Interviewer: The target is the CN hydrolase domain of apolipoprotein N-acyltransferase from Aquifex aeolicus: IQPFVPQDVKLNRELFELKYGEIIELVKKAVEKKPDLVVLPESAFPFYLGELEEKGKEILELSKKVPIITGFIEIDEGFKPYNTVVLLKDGRVIEKYRKIKLVPFGEYTPFPFKFFSKYVPYLSFEDYNRGNKVKCFQLNGFSIGTPVCFEVAYPFFVKSFGCEFIAVLTNDAWFRDSEGTFQHMKLARVRAIENEKFFLWVNNTGPSGIISPRGEVIKSIDYGSRGILLFSF

The starting minibinder is: MYELDIKQGREALDENENQSDETYVFLLMAFIIMLENATPEEKRKILELFKRVIERMIKKHGEENADELYSLRERVKRAAQ

Predicted starting complex, target first:
Amino acid sequence: IQPFVPQDVKLNRELFELKYGEIIELVKKAVEKKPDLVVLPESAFPFYLGELEEKGKEILELSKKVPIITGFIEIDEGFKPYNTVVLLKDGRVIEKYRKIKLVPFGEYTPFPFKFFSKYVPYLSFEDYNRGNKVKCFQLNGFSIGTPVCFEVAYPFFVKSFGCEFIAVLTNDAWFRDSEGTFQHMKLARVRAIENEKFFLWVNNTGPSGIISPRGEVIKSIDYGSRGILLFSF
Amino acid sequence: MYELDIKQGREALDENENQSDETYVFLLMAFIIMLENATPEEKRKILELFKRVIERMIKKHGEENADELYSLRERVKRAAQ
């Protein structure tokens, strides 16, 4: 599902909350197609994971009909958030994966945060906690790993998931209408070739798509569109 | 390991000389990540592309606004050794 929530809307909680109903309608349409799984992008909802039972009753009810993988911001007892992917099934959270590789603070990134904000004002770097364990979500008859956003740029890390399928959950809304979002998807194409696996590229603002083990984009939703992409393996 | 990634990065720069700041920032981040595990030959190619992005950003925004870009270039070059 590609909900297309602009970055300035995502940064304004009141505006983002207005989009919740639109996201739910897309999920309902996807569930009507009776899929084995519905996948939503990184940080898809206007509330934290801990608020799910209070604010997300509709998505939990929909998860009783079909398993749903989606991204959330998770706050635990610490002050720093996690970028978390959850598997919703039977009205509850079954499993979760916390993003391990954060951007841009790798070994070769010794520069201060405000450098990037000078050139890309929508890009906000917050101190996030890192997860510590890659995970395959277990579904009826298959396994799926869910690297998040820029984690796709780390070839050894993506390979370490070892799951049958890979779904990359991302939010490229901060690119706006730039060519950068297309370059981001191209990293996933390279990962699909290296791993010889299908990759689901699930992006808020697009493009979203299905990438073959040969790195070909088999089916896609263009940048700037809202929609549902259906695919059978 | 990075042959396809380097090829794609070079093609992106060769095909369009005037890209958005968001695209340039993405390319810089991706190149920094690649340097972590690159071979010496790959590092040299990646640093060349990294320098090309920095030079395009300096040309776009002017020399008087370029101090941070020069500093970034030198820090990454040293860290890659």

Designer: Every structure and outcome here is a computed prediction, not a measurement.

Interviewer: What's the likely effect of changing the binder's glutamate 36 to phenylalanine and arginine 75 to methionine?

Designer: Probably a loss in predicted binding, so the starting design remains the incumbent. Glu36, in helix 2, rests against the target's Tyr108, while Arg75, in helix 4, grazes the target's Pro110. The variant cannot be placed reliably, leaving the cause unclear.

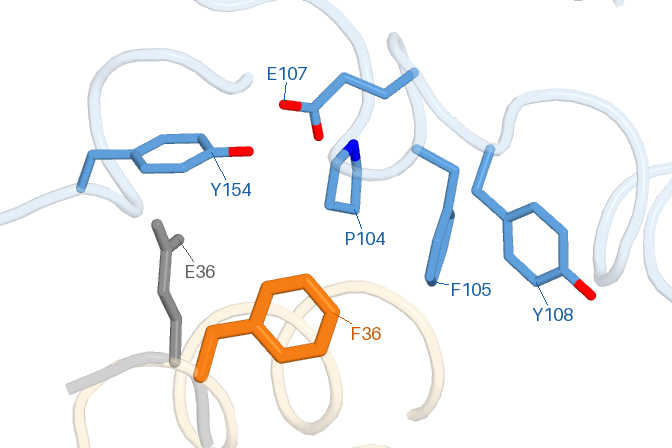
Glutamate 36 to phenylalanine, with the old side chain gray, the new one orange, and target residues Pro104, Phe105, Glu107, Tyr108 and Tyr154 blue. Throughout, dashed lines are the polar contacts of just the one model drawn; the text counts only contacts that most of the models share.

Interviewer: In what direction, if any, would phenylalanine 26 to tyrosine, isoleucine 32 to leucine and isoleucine 33 to methionine move binding?

Designer: Downward, by prediction. Along helix 2, Phe26 nestles among the target's Phe150, Phe175 and Leu187, Ile32 meets its Tyr108, and Ile33 its Ala153 and Tyr154. An added hydroxyl or altered branching may fit this greasy surface poorly, but there is no dependable new structure to check.

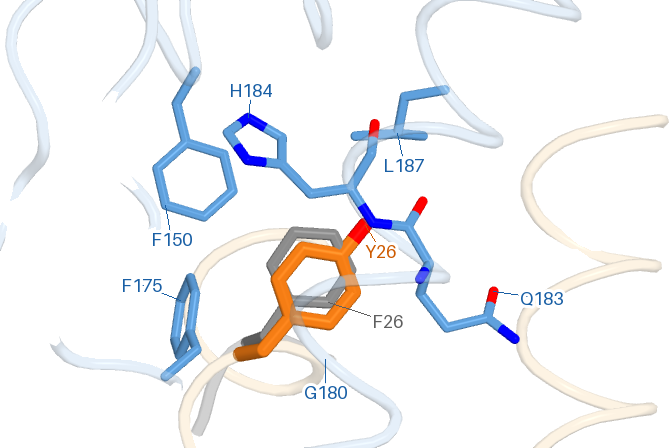
Phenylalanine 26 to tyrosine, with target residues Phe150, Phe175, His184 and Leu187.

Interviewer: Should aspartate 21 to valine and histidine 61 to phenylalanine go into affinity maturation?

Designer: No; they probably undermine predicted binding. Both original residues lean on the target's Tyr119, from helices 2 and 3. That tyrosine may prefer polar neighbors, though the variant's placement is too uncertain to tell.

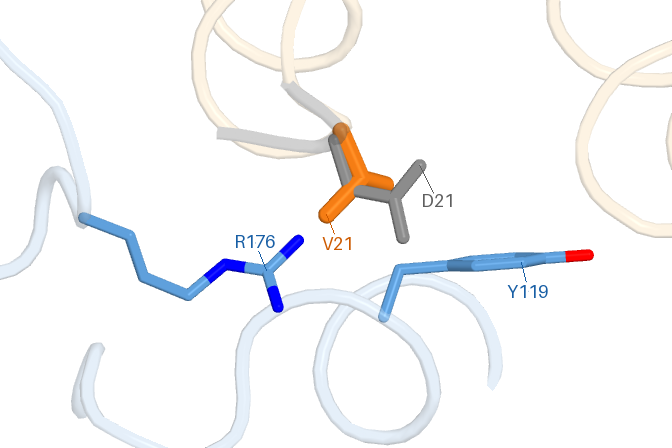
Aspartate 21 to valine, with target residues Tyr119 and Arg176.

Interviewer: Verdict on glutamine 8 to leucine and alanine 79 to arginine?

Designer: Predicted to be beneficial, and both enter the incumbent. Leu8, in helix 1, keeps glutamine's contact with the target's Lys186, plausibly suiting its hydrocarbon stem. Arg79, in helix 4, retains alanine's contact with the target's Tyr108 and adds a salt bridge to its Glu107. Either edit could be responsible, and the gain comes despite the binder's Asn16 and Gln19 losing hydrogen bonds to the target's Glu179.

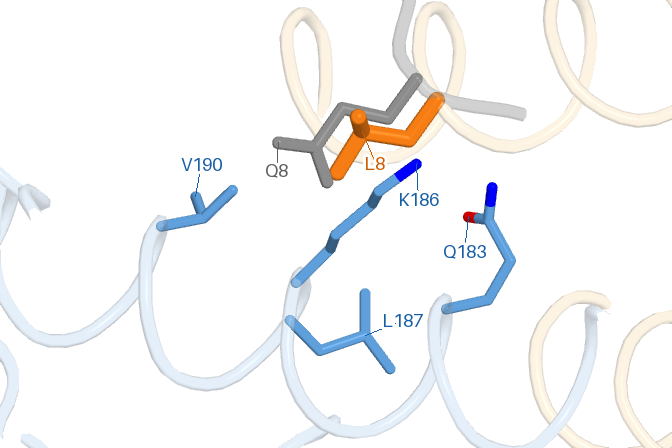
Glutamine 8 to leucine, with target residues Gln183, Lys186, Leu187 and Val190.

Interviewer: What's the likely effect of methionine 29 to leucine, asparagine 65 to glutamine and leucine 72 to arginine?

Designer: A large predicted loss in binding. Met29, in helix 2, reaches the target's Val103, Phe105, Phe150 and Trp174. In helix 4, Leu72 meets the target's Tyr108 and Phe115, while the binder's Asn65 is peripheral. No trustworthy complex emerges, but branching at 29 or charge at 72 could disrupt hydrophobic packing.

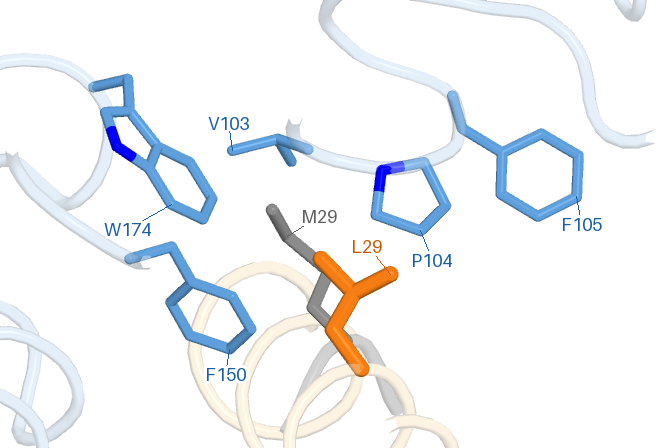
Methionine 29 to leucine, with target residues Val103, Phe105, Phe150 and Trp174.

Interviewer: Which way, if any, would leucine 4 to arginine and leucine 69 to phenylalanine move binding?

Designer: Predicted binding stays about put, so neither is kept. Arg4, in helix 1, touches the target's Val190 as leucine does. Phe69, in helix 4, keeps the target's Phe115 and Tyr119 and adds its Phe116, without evident benefit.

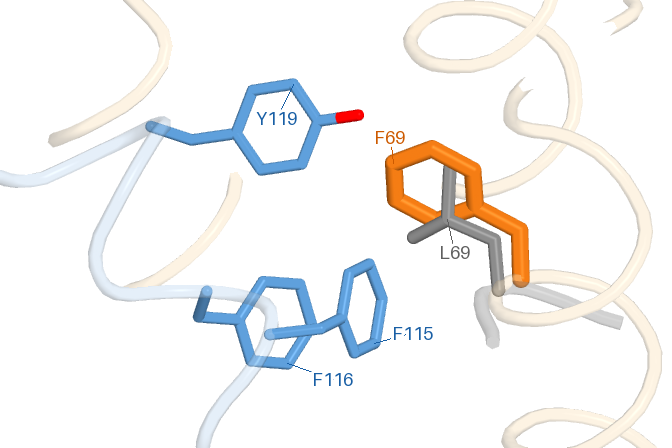
Leucine 69 to phenylalanine, with target residues Phe115, Phe116 and Tyr119.

Interviewer: Should leucine 4 to arginine and leucine 69 to phenylalanine go forward if joined by glycine 9 to serine?

Designer: Yes; they seem to boost modelled binding, and all three join the incumbent. Positions 4 and 69 keep their original partners. Only Ser9 distinguishes this round from the previous one, yet like glycine it merely brushes the target's Gln183. Its contacts don't explain the gain; perhaps replacing flexible glycine steadies helix 1, where the backbone of Leu8 now hydrogen-bonds to that same glutamine.

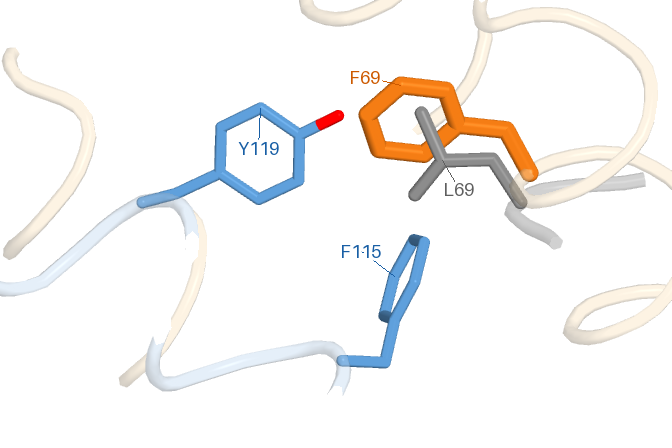
Leucine 69 to phenylalanine, with target residues Phe115 and Tyr119.

Interviewer: Verdict on alanine 12 to leucine, serine 20 to alanine and serine 71 to alanine?

Designer: Neutral in the prediction, so the incumbent stands. Leu12, in helix 1, keeps the target's Gln183 and extends to its Glu179. The binder's loop position 20 and helix 4 position 71 are marginal before and after.

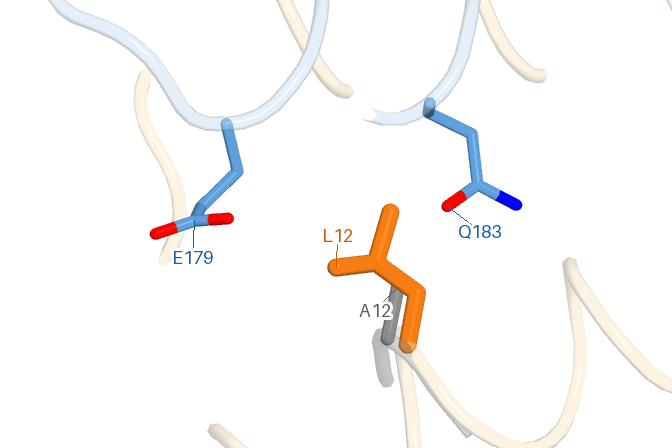
Alanine 12 to leucine, with target residues Glu179 and Gln183.

Interviewer: What's the likely effect of leucine 8 to aspartate, phenylalanine 69 to leucine and arginine 75 to glutamine?

Designer: A loss in binding is expected. Asp8 still touches the target's Lys186, but forms no salt bridge. Leu69 lets go of the target's Tyr119, and Gln75 loosens its hold on the target's Phe111. Reduced nonpolar packing could be the cost, though this round cannot apportion it.

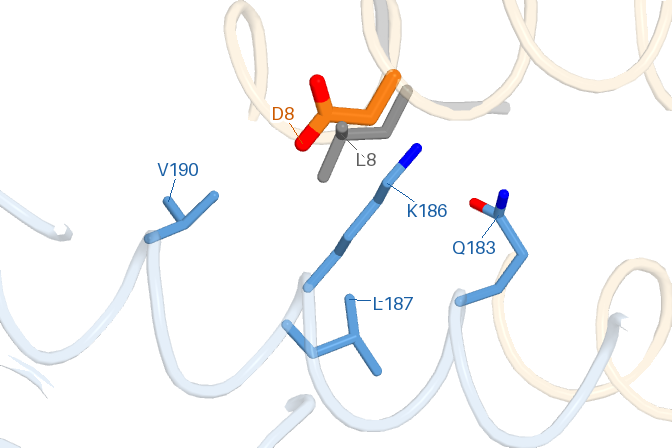
Leucine 8 to aspartate, with target residues Gln183, Lys186, Leu187 and Val190.

Interviewer: Where would methionine 1 to isoleucine, threonine 23 to asparagine and arginine 75 to isoleucine take binding?

Designer: Sharply downward, as computed. Met1 lies against the target's Pro155 and Phe156, and Arg75 against its Phe111. Thr23, in helix 2, hydrogen-bonds to the target's backbone at Glu179 and Gly180. Asparagine might miss that geometry, but without a credible new arrangement no single edit can be blamed.

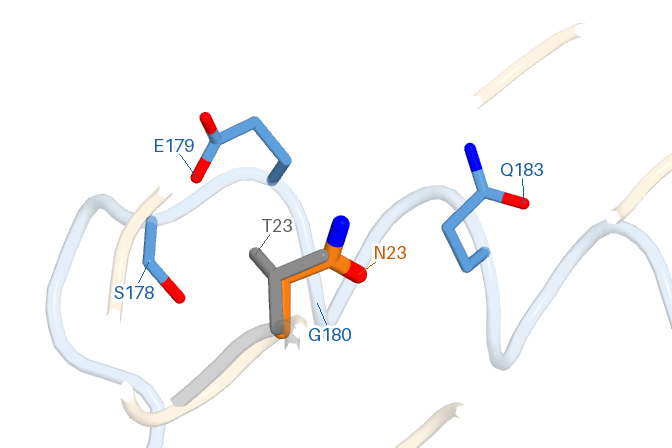
Threonine 23 to asparagine, with target residues Ser178, Glu179, Gly180 and Gln183.

Interviewer: Should alanine 12 to leucine and arginine 44 to glutamate go into affinity maturation?

Designer: Optional; predicted binding seems unaffected, and they are left out. Leu12 again adds the target's Glu179 to its contact with Gln183. Position 44, in helix 3, has no lasting target contact with either charge.

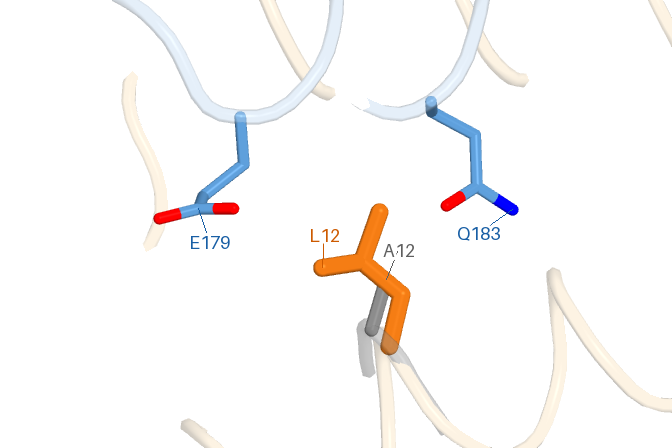
Alanine 12 to leucine, with target residues Glu179 and Gln183.

Interviewer: Verdict on arginine 10 to lysine, phenylalanine 69 to leucine and arginine 75 to glutamine?

Designer: Neutral, as modelled; the incumbent stays. Position 10, in helix 1, remains off the interface, Leu69 keeps the target's Phe115 and Tyr119, and Gln75 keeps its Phe111. Since those two edits are tolerated here, aspartate at binder position 8 becomes the likeliest cause of the earlier loss alongside them.

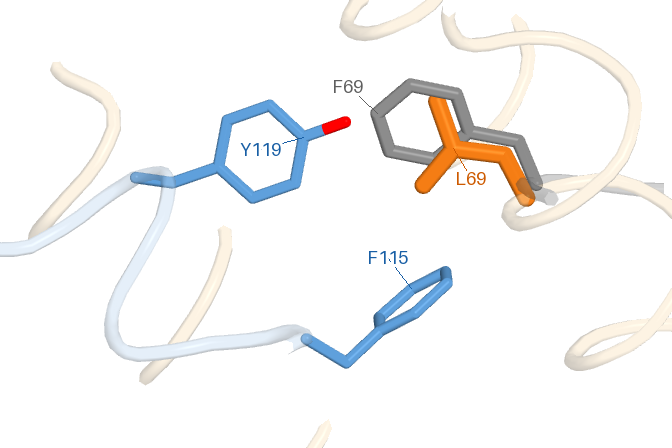
Phenylalanine 69 to leucine, with target residues Phe115 and Tyr119.

Interviewer: What's the likely effect of aspartate 21 to valine and leucine 72 to tyrosine?

Designer: A predicted loss in binding. Val21 keeps the target's Tyr119 and adds its Val120. Position 72 leaves the target's Phe111, Phe115 and Phe116 for its Tyr108 and Pro112, suggesting tyrosine fits that aromatic cluster poorly. But Val21 also features in an earlier probable loss, so either edit may contribute.

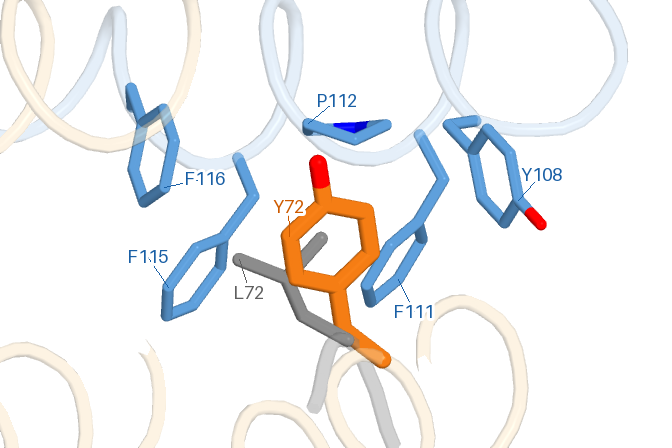
Leucine 72 to tyrosine, with target residues Tyr108, Phe111, Pro112, Phe115 and Phe116.

Interviewer: In what direction, if any, would phenylalanine 26 to serine, isoleucine 33 to lysine and leucine 72 to phenylalanine move binding?

Designer: Steeply downward, by prediction. The binder's Phe26 and Ile33 share the target's Phe150, and Leu72 sits in the target's phenylalanine cluster. The variant finds no convincing docking position. Removing a ring and introducing a charge plausibly spoils helix 2's hydrophobic face, and bulk at 72 may compound it.

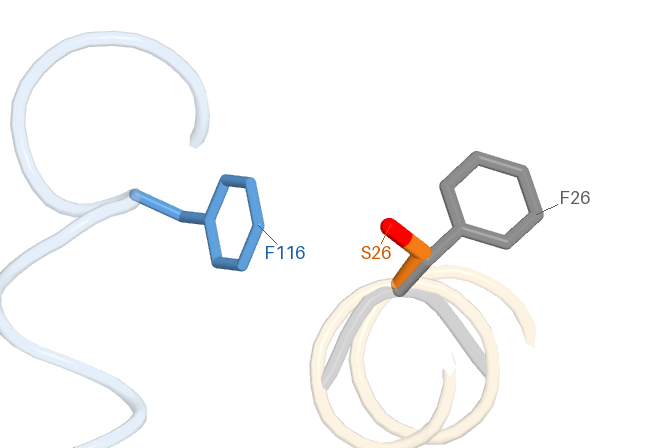
Phenylalanine 26 to serine, with the old binder laid onto the new pose and target residue Phe116.

Interviewer: Should alanine 12 to leucine, alanine 30 to leucine and serine 71 to alanine go forward?

Designer: Yes; they are predicted to boost binding, and this becomes the incumbent. Leu30, in helix 2, reaches the target's Leu187, where alanine makes no lasting contact, while the binder's Asp5 and Phe26 give up that partner. Leu12 again spans the target's Glu179 and Gln183, and position 71 stays clear. The edits at 12 and 71 appear together in a neutral round, so Leu30 filling a hydrophobic gap is the likeliest explanation, though it is not isolated.

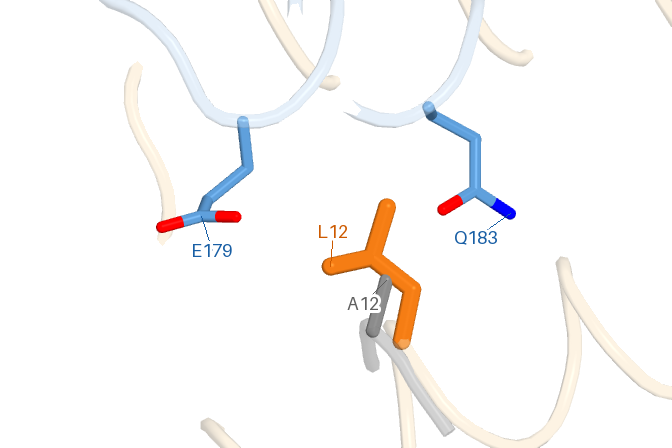
Alanine 12 to leucine, with target residues Glu179 and Gln183.

Interviewer: Verdict on glutamate 22 to leucine, phenylalanine 26 to asparagine and methionine 29 to tryptophan?

Designer: Strongly detrimental in the prediction. All sit in helix 2. Leu22 forfeits the salt bridge to the target's Arg176, and Asn26 loses the target's Phe150, Gln183 and His184. Trp29 touches more of the target than methionine does, and both it and Asn26 gain hydrogen bonds to the target's backbone. Those additions apparently cannot replace the lost charge pair and ring, or tryptophan itself crowds the site.

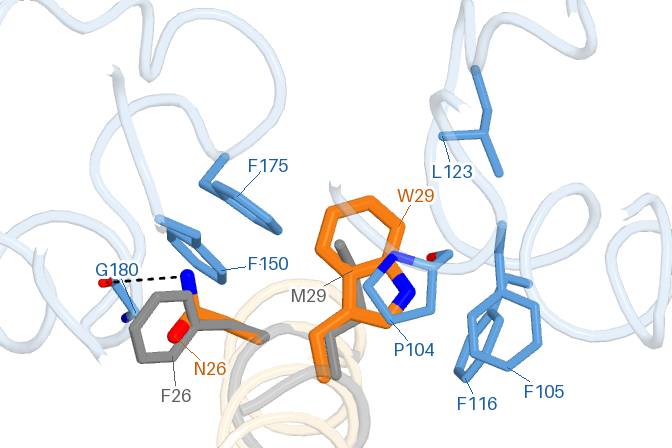
Methionine 29 to tryptophan and phenylalanine 26 to asparagine, with target residues Pro104, Phe105, Phe150, Phe175 and Gly180.

Interviewer: What's the likely effect of threonine 23 to serine, histidine 61 to tryptophan and phenylalanine 69 to methionine?

Designer: A loss in computed binding. Ser23 keeps the hydrogen bond to the target's Gly180 backbone but drops the one to Glu179. Trp61 adds the target's Phe115, while Met69 trades the target's Tyr119 for Phe116. The binder's Val25 also parts from the target's Phe116 and Val120, so the combination may unsettle nearby packing.

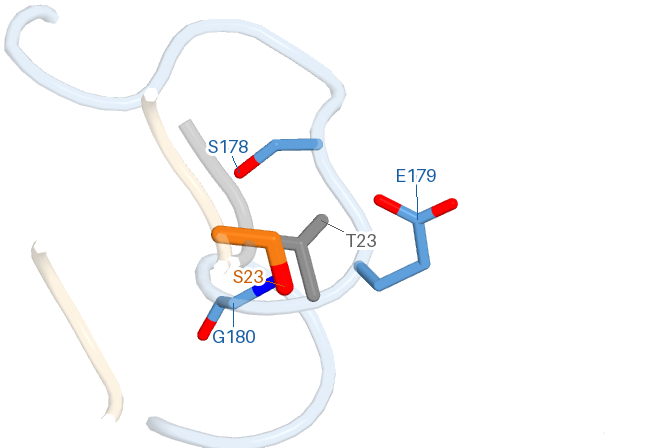
Threonine 23 to serine, with target residues Ser178, Glu179 and Gly180.

Interviewer: Which way, if any, would methionine 1 to isoleucine and isoleucine 32 to tyrosine move binding?

Designer: Far downward, as modelled. Position 1 still meets the target's Pro155 and Phe156, and position 32 its Pro104 and Phe105. The binder's Glu36 loses a hydrogen bond to the target's Tyr154, but the contacts hardly explain so large a drop.

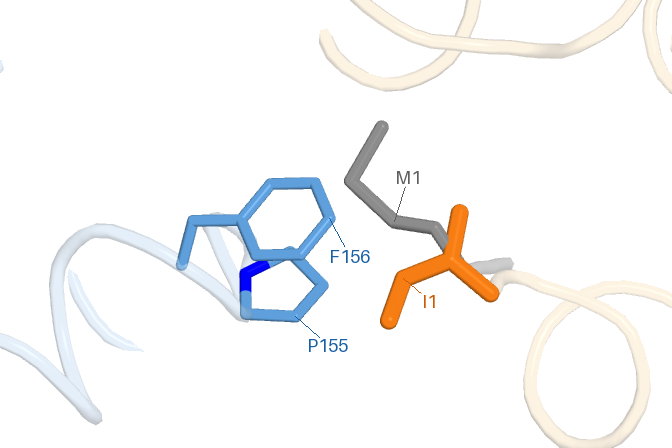
Methionine 1 to isoleucine, with target residues Pro155 and Phe156.

Interviewer: Which design comes out best overall?

Designer: The incumbent carrying Arg4, Leu8, Ser9, Leu12, Leu30, Phe69, Ala71 and Arg79. It is predicted to bind far better than the start, with moderate confidence in its interface: MYERDIKLSRELLDENENQSDETYVFLLMLFIIMLENATPEEKRKILELFKRVIERMIKKHGEENADEFYALRERVKRRAQ

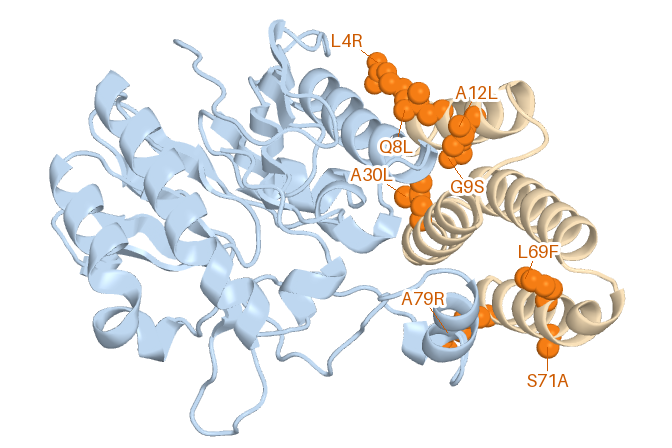
The final complex, with the target pale blue, the binder pale orange and side chains that differ from the start as orange spheres.

Interviewer: What does this target want from a binder?

Designer: The predictions favor a hydrophobic face on helix 2: an aromatic Phe26 against the target's Phe150 and Phe175, flexible Met29 by its Val103 and Phe116, Leu30 on its Leu187, and isoleucines at 32 and 33 near its Pro104. Polar anchors adjoin that face, with the binder's Glu22 pairing with the target's Arg176, and Thr23 bonding to the target's backbone at Glu179 and Gly180.

On the flanks, they favor the binder's Met1 on the target's Pro155 and Phe156, leucine at 8 along the target's Lys186, and serine over glycine at 9. Helix 4 covers the target's Phe115 with leucine at 72 and either phenylalanine or leucine at 69. The salt bridge from binder Arg79 is absent from the final model, so it looks less central.

They disfavor combinations that put polar or charged residues at binder positions 26, 33 or 72, aspartate at 8 or valine at 21, or that reshape 1, 23, 29 or 32. These edits come in groups, so individual preferences remain inferences, and extra contacts alone do not ensure better predicted binding.